The starting design is a 63-residue minibinder whose two helices lie against a plasmid pRiA4b Orf3-like domain-containing protein from the FCB group. All structures and binding effects described here are computed, not measured.

Target sequence: MDRQIYQIQVALKNFKPKIWRRILVPSNLLLSDFHKIIQTSMGWTNSHLHQFIKDQTYYTVRMKDDDMWEDMNSVDYKKMKIFDLLSVEKGKIIYEYDFGDGWEHEIILEKILPVDKKLKYPICLAGKMNCPPEDCGGVWGYAEMIEILKQPKHKEYENIIEWLGDELDPEYFDKEEVNEYLQTKDYGCISLF

Starting design: MTKEEIEERIEEVEELARELHRELKEFAEENGTDSEEYFKLRRKVSGAIRKLLKEYRALLRKL

Backbone model:
Amino acid sequence: MDRQIYQIQVALKNFKPKIWRRILVPSNLLLSDFHKIIQTSMGWTNSHLHQFIKDQTYYTVRMKDDDMWEDMNSVDYKKMKIFDLLSVEKGKIIYEYDFGDGWEHEIILEKILPVDKKLKYPICLAGKMNCPPEDCGGVWGYAEMIEILKQPKHKEYENIIEWLGDELDPEYFDKEEVNEYLQTKDYGCISLF
Amino acid sequence: MTKEEIEERIEEVEELARELHRELKEFAEENGTDSEEYFKLRRKVSGAIRKLLKEYRALLRKL
């Protein structure tokens, strides 16, 4: 009875053209499940730490060996659900992934919908642009990489191709592929921790 | 591949990915994260993990 469906846009900040996904998720999922769904929908590899940010409060996963020097403005989100951070249409939070490269995502609750029993959630409805490769140096590094990839004679071109293992298409996005992953164990996320 | 073979390979891929992540974490703890050596290792590890994730997801589809 308390379960609603959230239509959510996830968009990478500070980069053009906009890299984004639109997903349907049950509002009562744990934030840890939401994290996995975001990772797979965007195309991230879940190989770095993440956090949610709302109203200057940081929501993180606390490890057993957590440093006592953590900011007192942080909360362990282990038992928290999506509706704890997003409860009204047009509500917004930040999802930060990889504190070194600083991938910030704006998350917007676009619509609150009733459950459709004919659908199997979560569902990716739409998206545009490819996810940046992990560890490419943030939005600035990605922009530079894209420019180098337009210049096959650039001295770094072959090193980048070798590191990627294939050519990068910055416009690639396959909704059906994402939806196949979302239907697998842990939403297609691998556990590295 | 049989279902059992797929499940075994999934576990191998998970362990390989965790070993790579552990190697990077240990380097960072010993040497910090501000060196060119760290950034080279980080990129090497992330490239390898990206390849492992592609295999992981392909295996999951076969179950």
């Amino acid at each position: 009875m308390d379960r609603q469906i959230y239509q959510i846009q996830v968009a990478l900040k500070n980069f053009k053209p906009k890299i984004w996904r639109r997903i349907l998720v049950p509002s009562n999922l744990l934030l840890s499940d939401f994290h996995k769904i975001i990772q797979t929908s965007m195309g991230w590899t879940n190989s770095h730490l993440h956090q949610f940010i709302k109203d200057q409060t940081y929501y993180t996963v606390r490890m057993k060996d957590d440093d006592m020097w953590e900011d007192m403005n942080s909360v362990d989100y282990k038992k928290m659900k999506i509706f704890d951070l997003l409860s009204v249409e047009k509500g917004k939070i930040i999802y930060e992934y990889d504190f070194g490269d600083g991938w910030e995502h704006e998350i917007i609750l676009e619509k609150i919908l009733p459950v459709d029993k004919k659908l199997k959630y979560p569902i990716c409805l739409a998206g545009k642009m490819n996810c940046p490769p992990e560890d490419c140096g943030g939005v600035w590094g990605y922009a530079e990489m894209i420019e180098i990839l337009k210049q096959p004679k650039h001295k770094e071109y072959e090193n980048i191709i070798e590191w990627l293992g294939d050519e990068l298409d910055p416009e690639y996005f396959d909704k059906e592929e994402v939806n196949e992953y979302l239907q697998t164990k842990d939403y297609g996320c691998i556990s590295l921790f | 591949m049989t279902k059992e073979e797929i499940e075994e390979r999934i576990e191998e891929v998970e362990e390989l990915a965790r070993e790579l992540h552990r190697e990077l974490k240990e380097f960072a703890e010993e040497n910090g994260t501000d060196s060119e050596e760290y950034f080279k290792l980080r990129r090497k590890v992330s490239g390898a993990i990206r390849k492992l994730l592609k295999e992981y997801r392909a295996l999951l589809r076969k179950l």

The binder's second helix supplies most of the interface. At one end, R42, R43 and S46 gather around the target's D135, with R43 and R50 reaching its W163. In the middle, binder residues I49, L53 and Y56 cover target T45, I190 and L192. At the other end, binder R57, L60 and R61 meet a target region containing T40, E177, E180, Y181 and T184. From the first helix, E14, R18 and H21 touch the target's C-terminal loop.

Replacements are always in the binder, and each candidate is built on and compared with the best design so far.

## Candidate 1: positions 43 and 57

The changes are R to E at position 43 and R to H at position 57, and the predicted hold on the target is looser. E43 stays against target W163 but loses arginine's hydrogen bonds to the backbone of D135 and C136. The shorter H57 keeps target Y181 and G188 but gives up the hydrogen bond to T40. Either loss could matter, and both arginines stay.

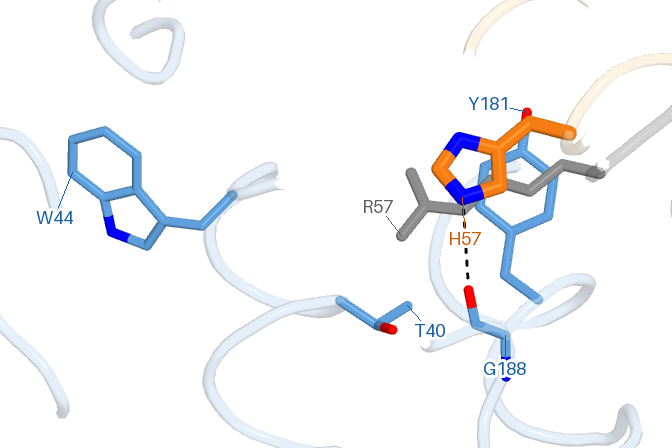
R to H at position 57 near target T40, Y181 and G188, with the old side chain gray, the new one orange and target residues blue. In every panel, a dashed line is a polar contact in that particular model; some don't hold up in repeat predictions, and the text doesn't count them.

## Candidate 2: positions 43 and 60

Replacing R with L at position 43 and L with H at position 60 is predicted to weaken binding. Leucine can lie against target W163, but its side chain cannot hydrogen-bond to D135 or C136. H60 still meets target T184, while binder R61 loses its packing against Y181. Neither replacement is kept.

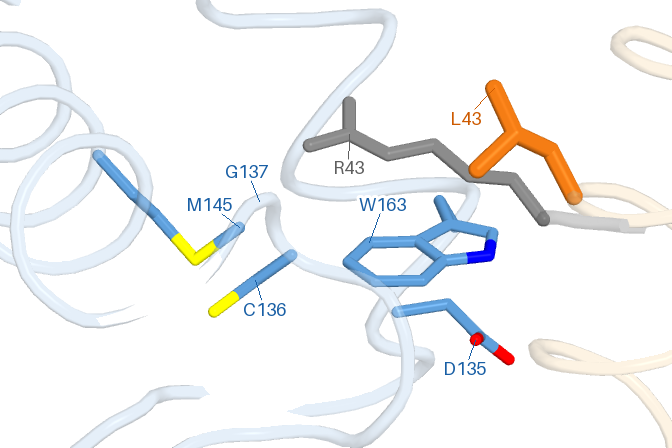
R to L at position 43, near target D135, C136 and W163.

## Candidate 3: positions 56 and 61

Per the model, Y to K at position 56 with R to Y at position 61 probably lowers affinity greatly. K56 retains target I190 and gains a hydrogen bond to the C189 backbone. Uncharged Y61 hydrogen-bonds to target E180 but forfeits the salt bridges to E177 and E180, and binder R57 loses T40. These losses may outweigh the gains, and the pair is discarded.

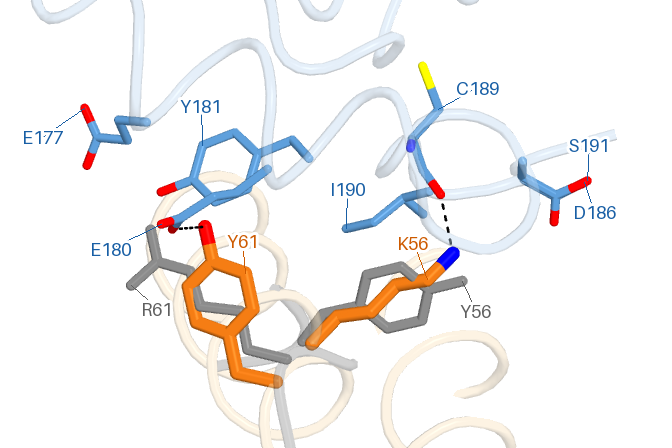
Y to K at position 56 and R to Y at position 61, near target E177, E180, Y181, C189 and I190.

## Candidate 4: positions 14 and 49

Under E to R at position 14 and I to F at position 49, predicted affinity holds roughly steady. R14 gives up the salt bridge to target K185 and only grazes I190. The larger F49 touches target S47 as well as L192, and binder Y56 picks up C189. Gains and losses may cancel, and the starting design remains.

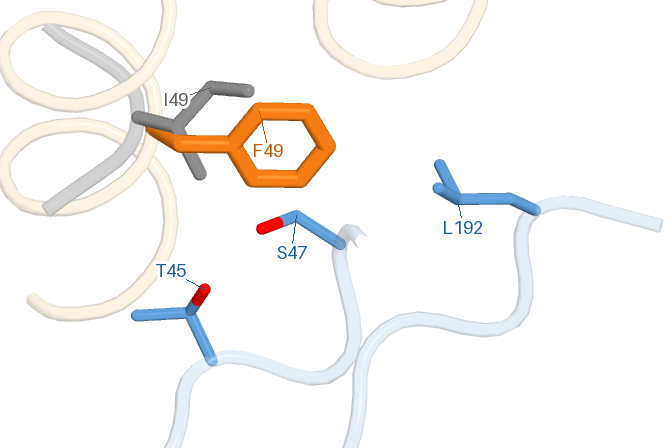
I to F at position 49, near target S47 and L192.

## Candidate 5: positions 43 and 57

With R to M at position 43 and R to E at position 57, the modelled hold is far looser. The binder cannot be placed reliably, so its new contacts are unknown. Removing two positive charges and adding a negative one plausibly suits this acidic surface poorly. The candidate is dropped.

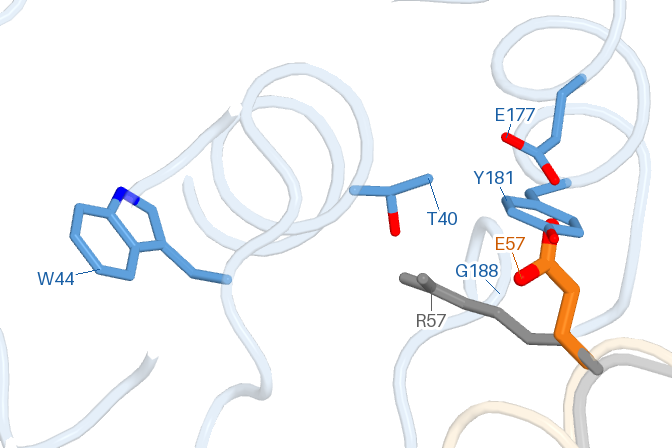
R to E at position 57, laid onto the earlier design's pose near target T40, E177 and Y181.

## Candidate 6: positions 42 and 61

Changing R to K at position 42 and R to N at position 61 strengthens predicted binding. K42 retains the salt bridge to target D135 but not those to D98 and D101. N61 loses its bridges to target E177 and E180 and only brushes the surface. The contacts do not explain the gain, but both replacements enter the best design so far.

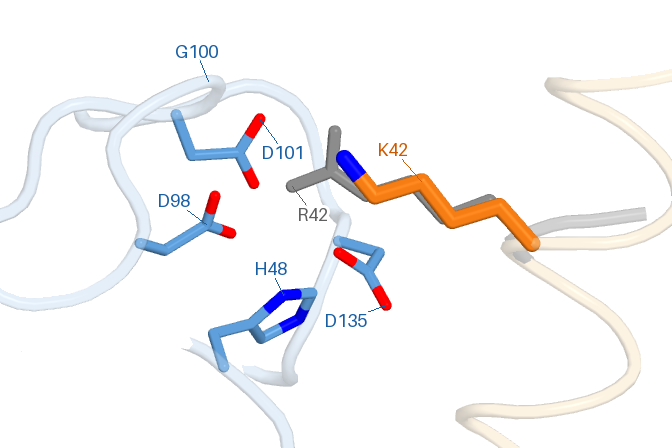
R to K at position 42, near target D98, D101 and D135.

## Candidate 7: positions 18 and 54

The model suggests that R to M at position 18 with K to N at position 54 lowers affinity. M18 still rests against target L192 but has no side-chain donor for the S191 backbone. Neutral N54 loses lysine's salt bridge to target D166, and binder E14 leaves I190. Either polar loss may contribute, and neither replacement is kept.

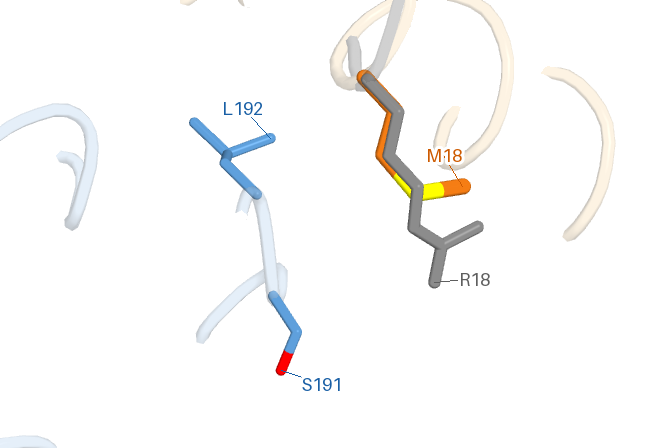
R to M at position 18, near target S191 and L192.

## Candidate 8: positions 18 and 57

Under R to V at position 18 and R to T at position 57, computed affinity falls steeply. Both new side chains are short and branched, and probably lack the necessary reach. V18 loses the hydrogen bond to target S191, and T57 keeps Y181 but loses T40 and G188. Binder E14 also parts from K185. The arginines are retained.

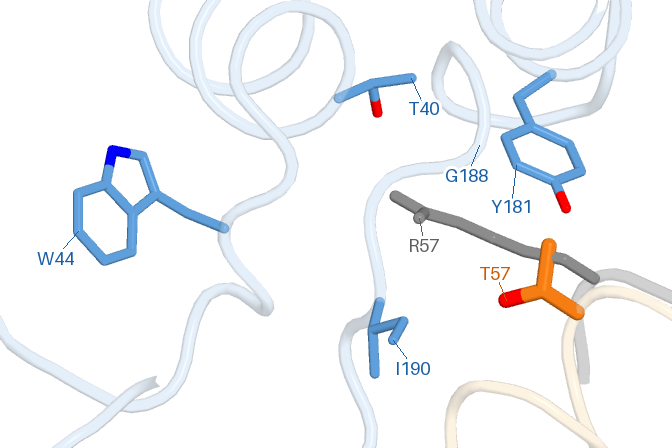
R to T at position 57, near target T40, Y181 and G188.

## Candidate 9: positions 43 and 54

Here the changes are R to E at position 43 and K to R at position 54, and the expected hold is much looser. E43 loses the hydrogen bond to the target's D135 backbone and brings negative charge near that aspartate. R54, although positive, does not reproduce the salt bridge to D166, and binder R57 loses T40. The pair is set aside.

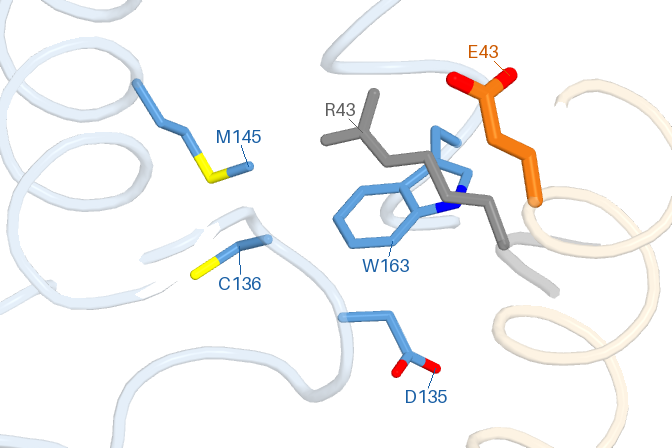
R to E at position 43, near target D135 and W163.

## Candidate 10: positions 53 and 61

Replacing L with V at position 53 and N with R at position 61 is predicted to strengthen binding. The restored arginine again bridges target E177 and E180. The smaller V53 keeps target T45 but releases I190, while binder R50 and R57 gain hydrogen bonds to the backbones of L164 and W44. These gains may outweigh the first helix's lost contacts from E14 to K185 and H21 to L192. Both replacements are carried forward.

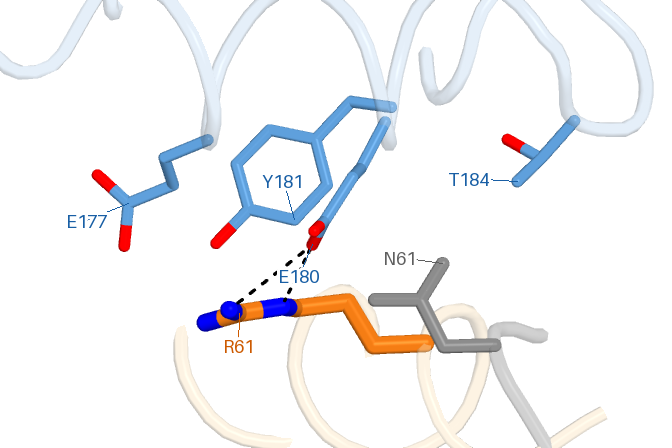
N to R at position 61, near target E177, E180 and Y181.

## Candidate 11: positions 50 and 61

Per the model, R to P at position 50 with R to K at position 61 probably leaves affinity about the same. P50 exchanges target P133 and L164 for T45, and K61 bridges only E180. Binder K42 loses its salt bridge, while H21 and S46 gain packing. Proline usually strains a helix, so this tolerance is surprising. The best design so far stands.

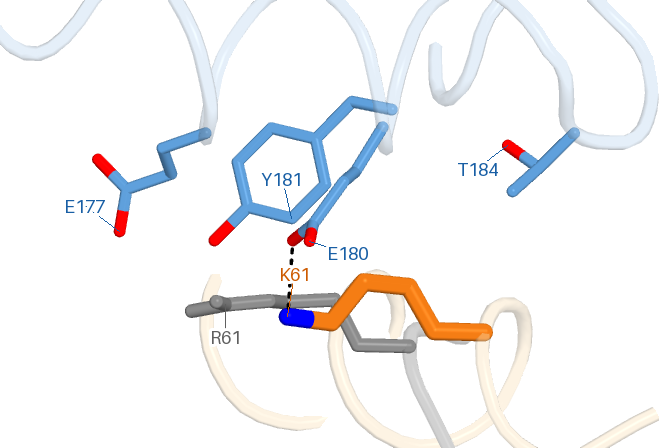
R to K at position 61, near target E177, E180 and Y181.

## Candidate 12: positions 53 and 56

Under V to Q at position 53 and Y to R at position 56, predicted affinity changes little. Q53 preserves the contact with target T45. R56 lies against I190, as tyrosine did, and hydrogen-bonds to the G188 backbone. Binder H21 gains hydrogen bonds too, but the additions bring no clear benefit and the pair is not adopted.

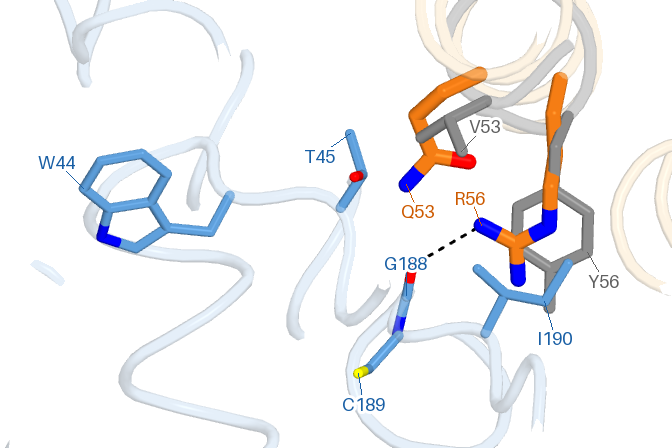
V to Q at position 53 and Y to R at position 56, near target T45, G188 and I190.

## Candidate 13: positions 56 and 60

With Y to F at position 56 and L to V at position 60, the modelled hold is neither tighter nor looser. F56 spreads across target G188, C189 and I190, suggesting that the tyrosine hydroxyl is dispensable. The shorter V60 only skims T184, and binder I49 leaves L192. Neither replacement is kept.

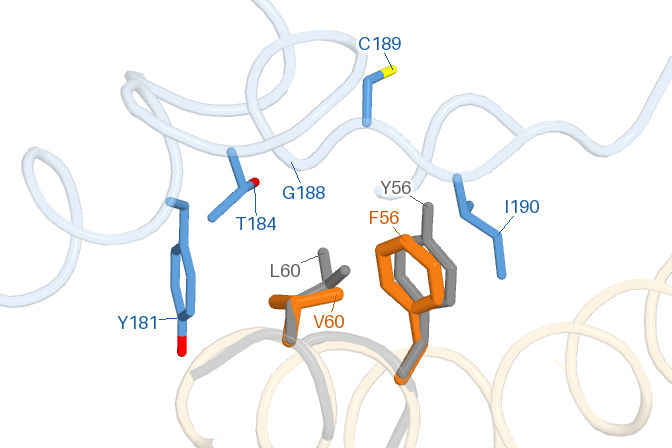
Y to F at position 56 and L to V at position 60, near target T184, G188, C189 and I190.

## Candidate 14: positions 18 and 51

Changing R to H at position 18 and K to L at position 51 leaves predicted binding much as it is. Histidine reproduces arginine's hydrogen bond to target S191 and its contact with L192, so a full positive charge seems unnecessary there. Position 51 is peripheral with either residue. The best design so far is unchanged.

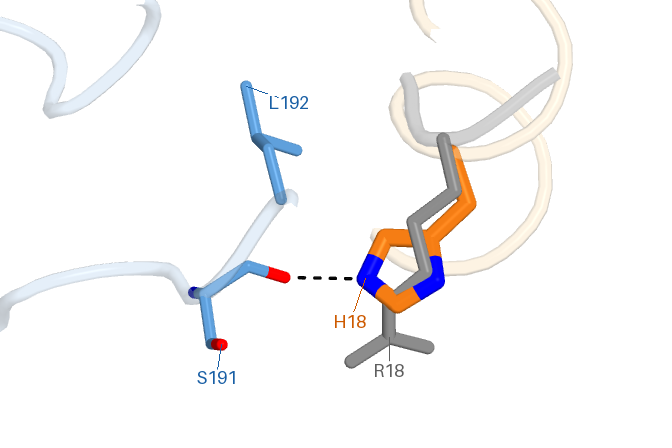
R to H at position 18, near target S191 and L192.

## Candidate 15: positions 54 and 56

According to the model, K to D at position 54 with Y to L at position 56 probably lowers affinity. D54 shares the charge of target D166 and loses the salt bridge, a plausible cause. L56 still covers I190, but binder R50 loses its hydrogen bond to L164. The pair is discarded.

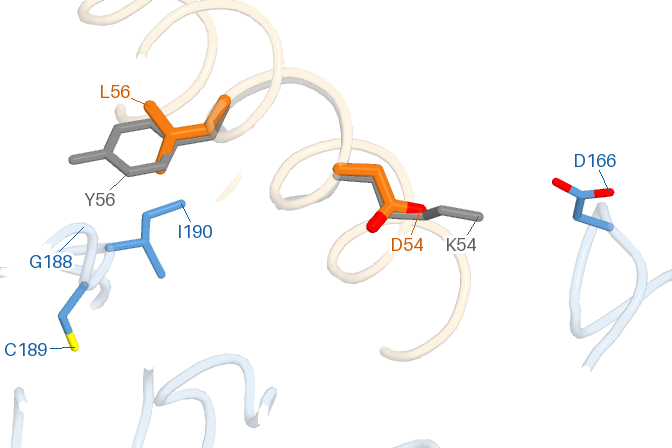
K to D at position 54 and Y to L at position 56, near target D166 and I190.

## Candidate 16: positions 18 and 58

Under R to Q at position 18 and A to E at position 58, predicted affinity goes up. Q18 preserves the contacts with target S191 and L192, and binder H21 returns to L192. Where alanine had no lasting contact, E58 hydrogen-bonds to target Y181, despite the like charge of nearby E177. Their separate contributions are unknown, and both join the best design so far.

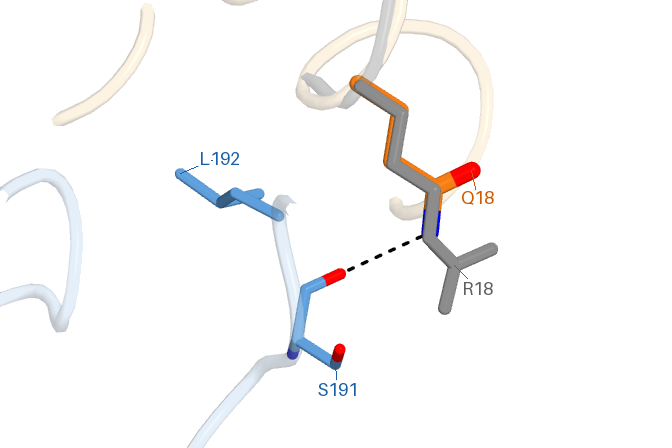
R to Q at position 18, near target S191 and L192.

## Candidate 17: positions 56 and 57

The changes are Y to V at position 56 and R to T at position 57, and the computed hold is far looser. V56 still touches target I190, but T57 loses the hydrogen bonds to T40, W44 and G188, keeping only Y181. Binder H21 also leaves L192. Loss of arginine's network is the likelier cause, and the candidate is dropped.

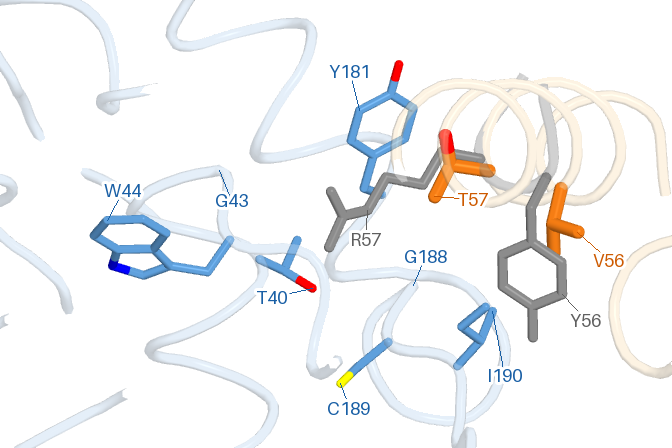
Y to V at position 56 and R to T at position 57, near target T40, W44, Y181, G188 and I190.

## Candidate 18: positions 43 and 56

Replacing R with Y at position 43 and Y with R at position 56 is expected to weaken binding. Y43 keeps the contacts with target W163, which by now are arginine's only ones. R56 retains I190, without the G188 hydrogen bond seen in candidate 12. The contacts do not explain the decline, and neither replacement is kept.

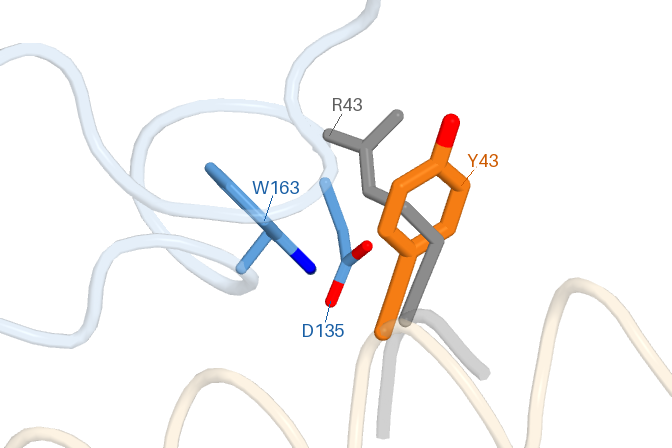
R to Y at position 43, near target D135 and W163.

## The resulting design and the target's preferences

Candidate 16 is the best design overall, with a confidently modelled interface and far stronger predicted binding than the start. It carries R to Q at position 18, R to K at position 42, L to V at position 53 and A to E at position 58, with position 61 back at arginine.

Final design: MTKEEIEERIEEVEELAQELHRELKEFAEENGTDSEEYFKLKRKVSGAIRKLVKEYRELLRKL

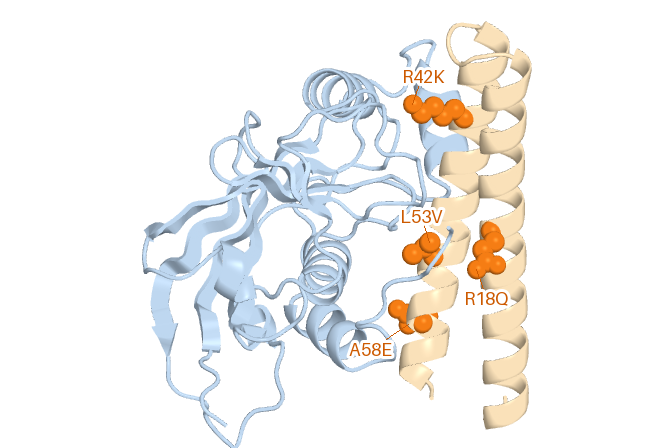
The whole final complex, with the target pale blue, the binder pale orange and side chains that differ from the start as orange spheres.

Because replacements come in pairs, preferences at single positions are inferences. The predictions most consistently favor binder R57, which reaches target T40, W44, Y181 and G188; R43 against W163; and K54 opposite D166. Every candidate that replaces one of these fares worse. At position 18 they favor a side chain able to hydrogen-bond to the target's S191 backbone, whether glutamine, histidine or arginine.

Elsewhere there is more latitude. The favored design has lysine at 42 beside target D135, valine at 53 against T45, and glutamate at 58 bonded to Y181. Position 56 accommodates tyrosine or phenylalanine over target I190. Arginine or lysine at 61 suits target E180, although a candidate with asparagine there also improves.

The predictions argue against acidic residues at binder positions 43, 54 and 57, shorter side chains at 57, and nonpolar ones at 18. They favor positive charge placed where it meets specific target partners, alongside nonpolar cover for I190 and L192.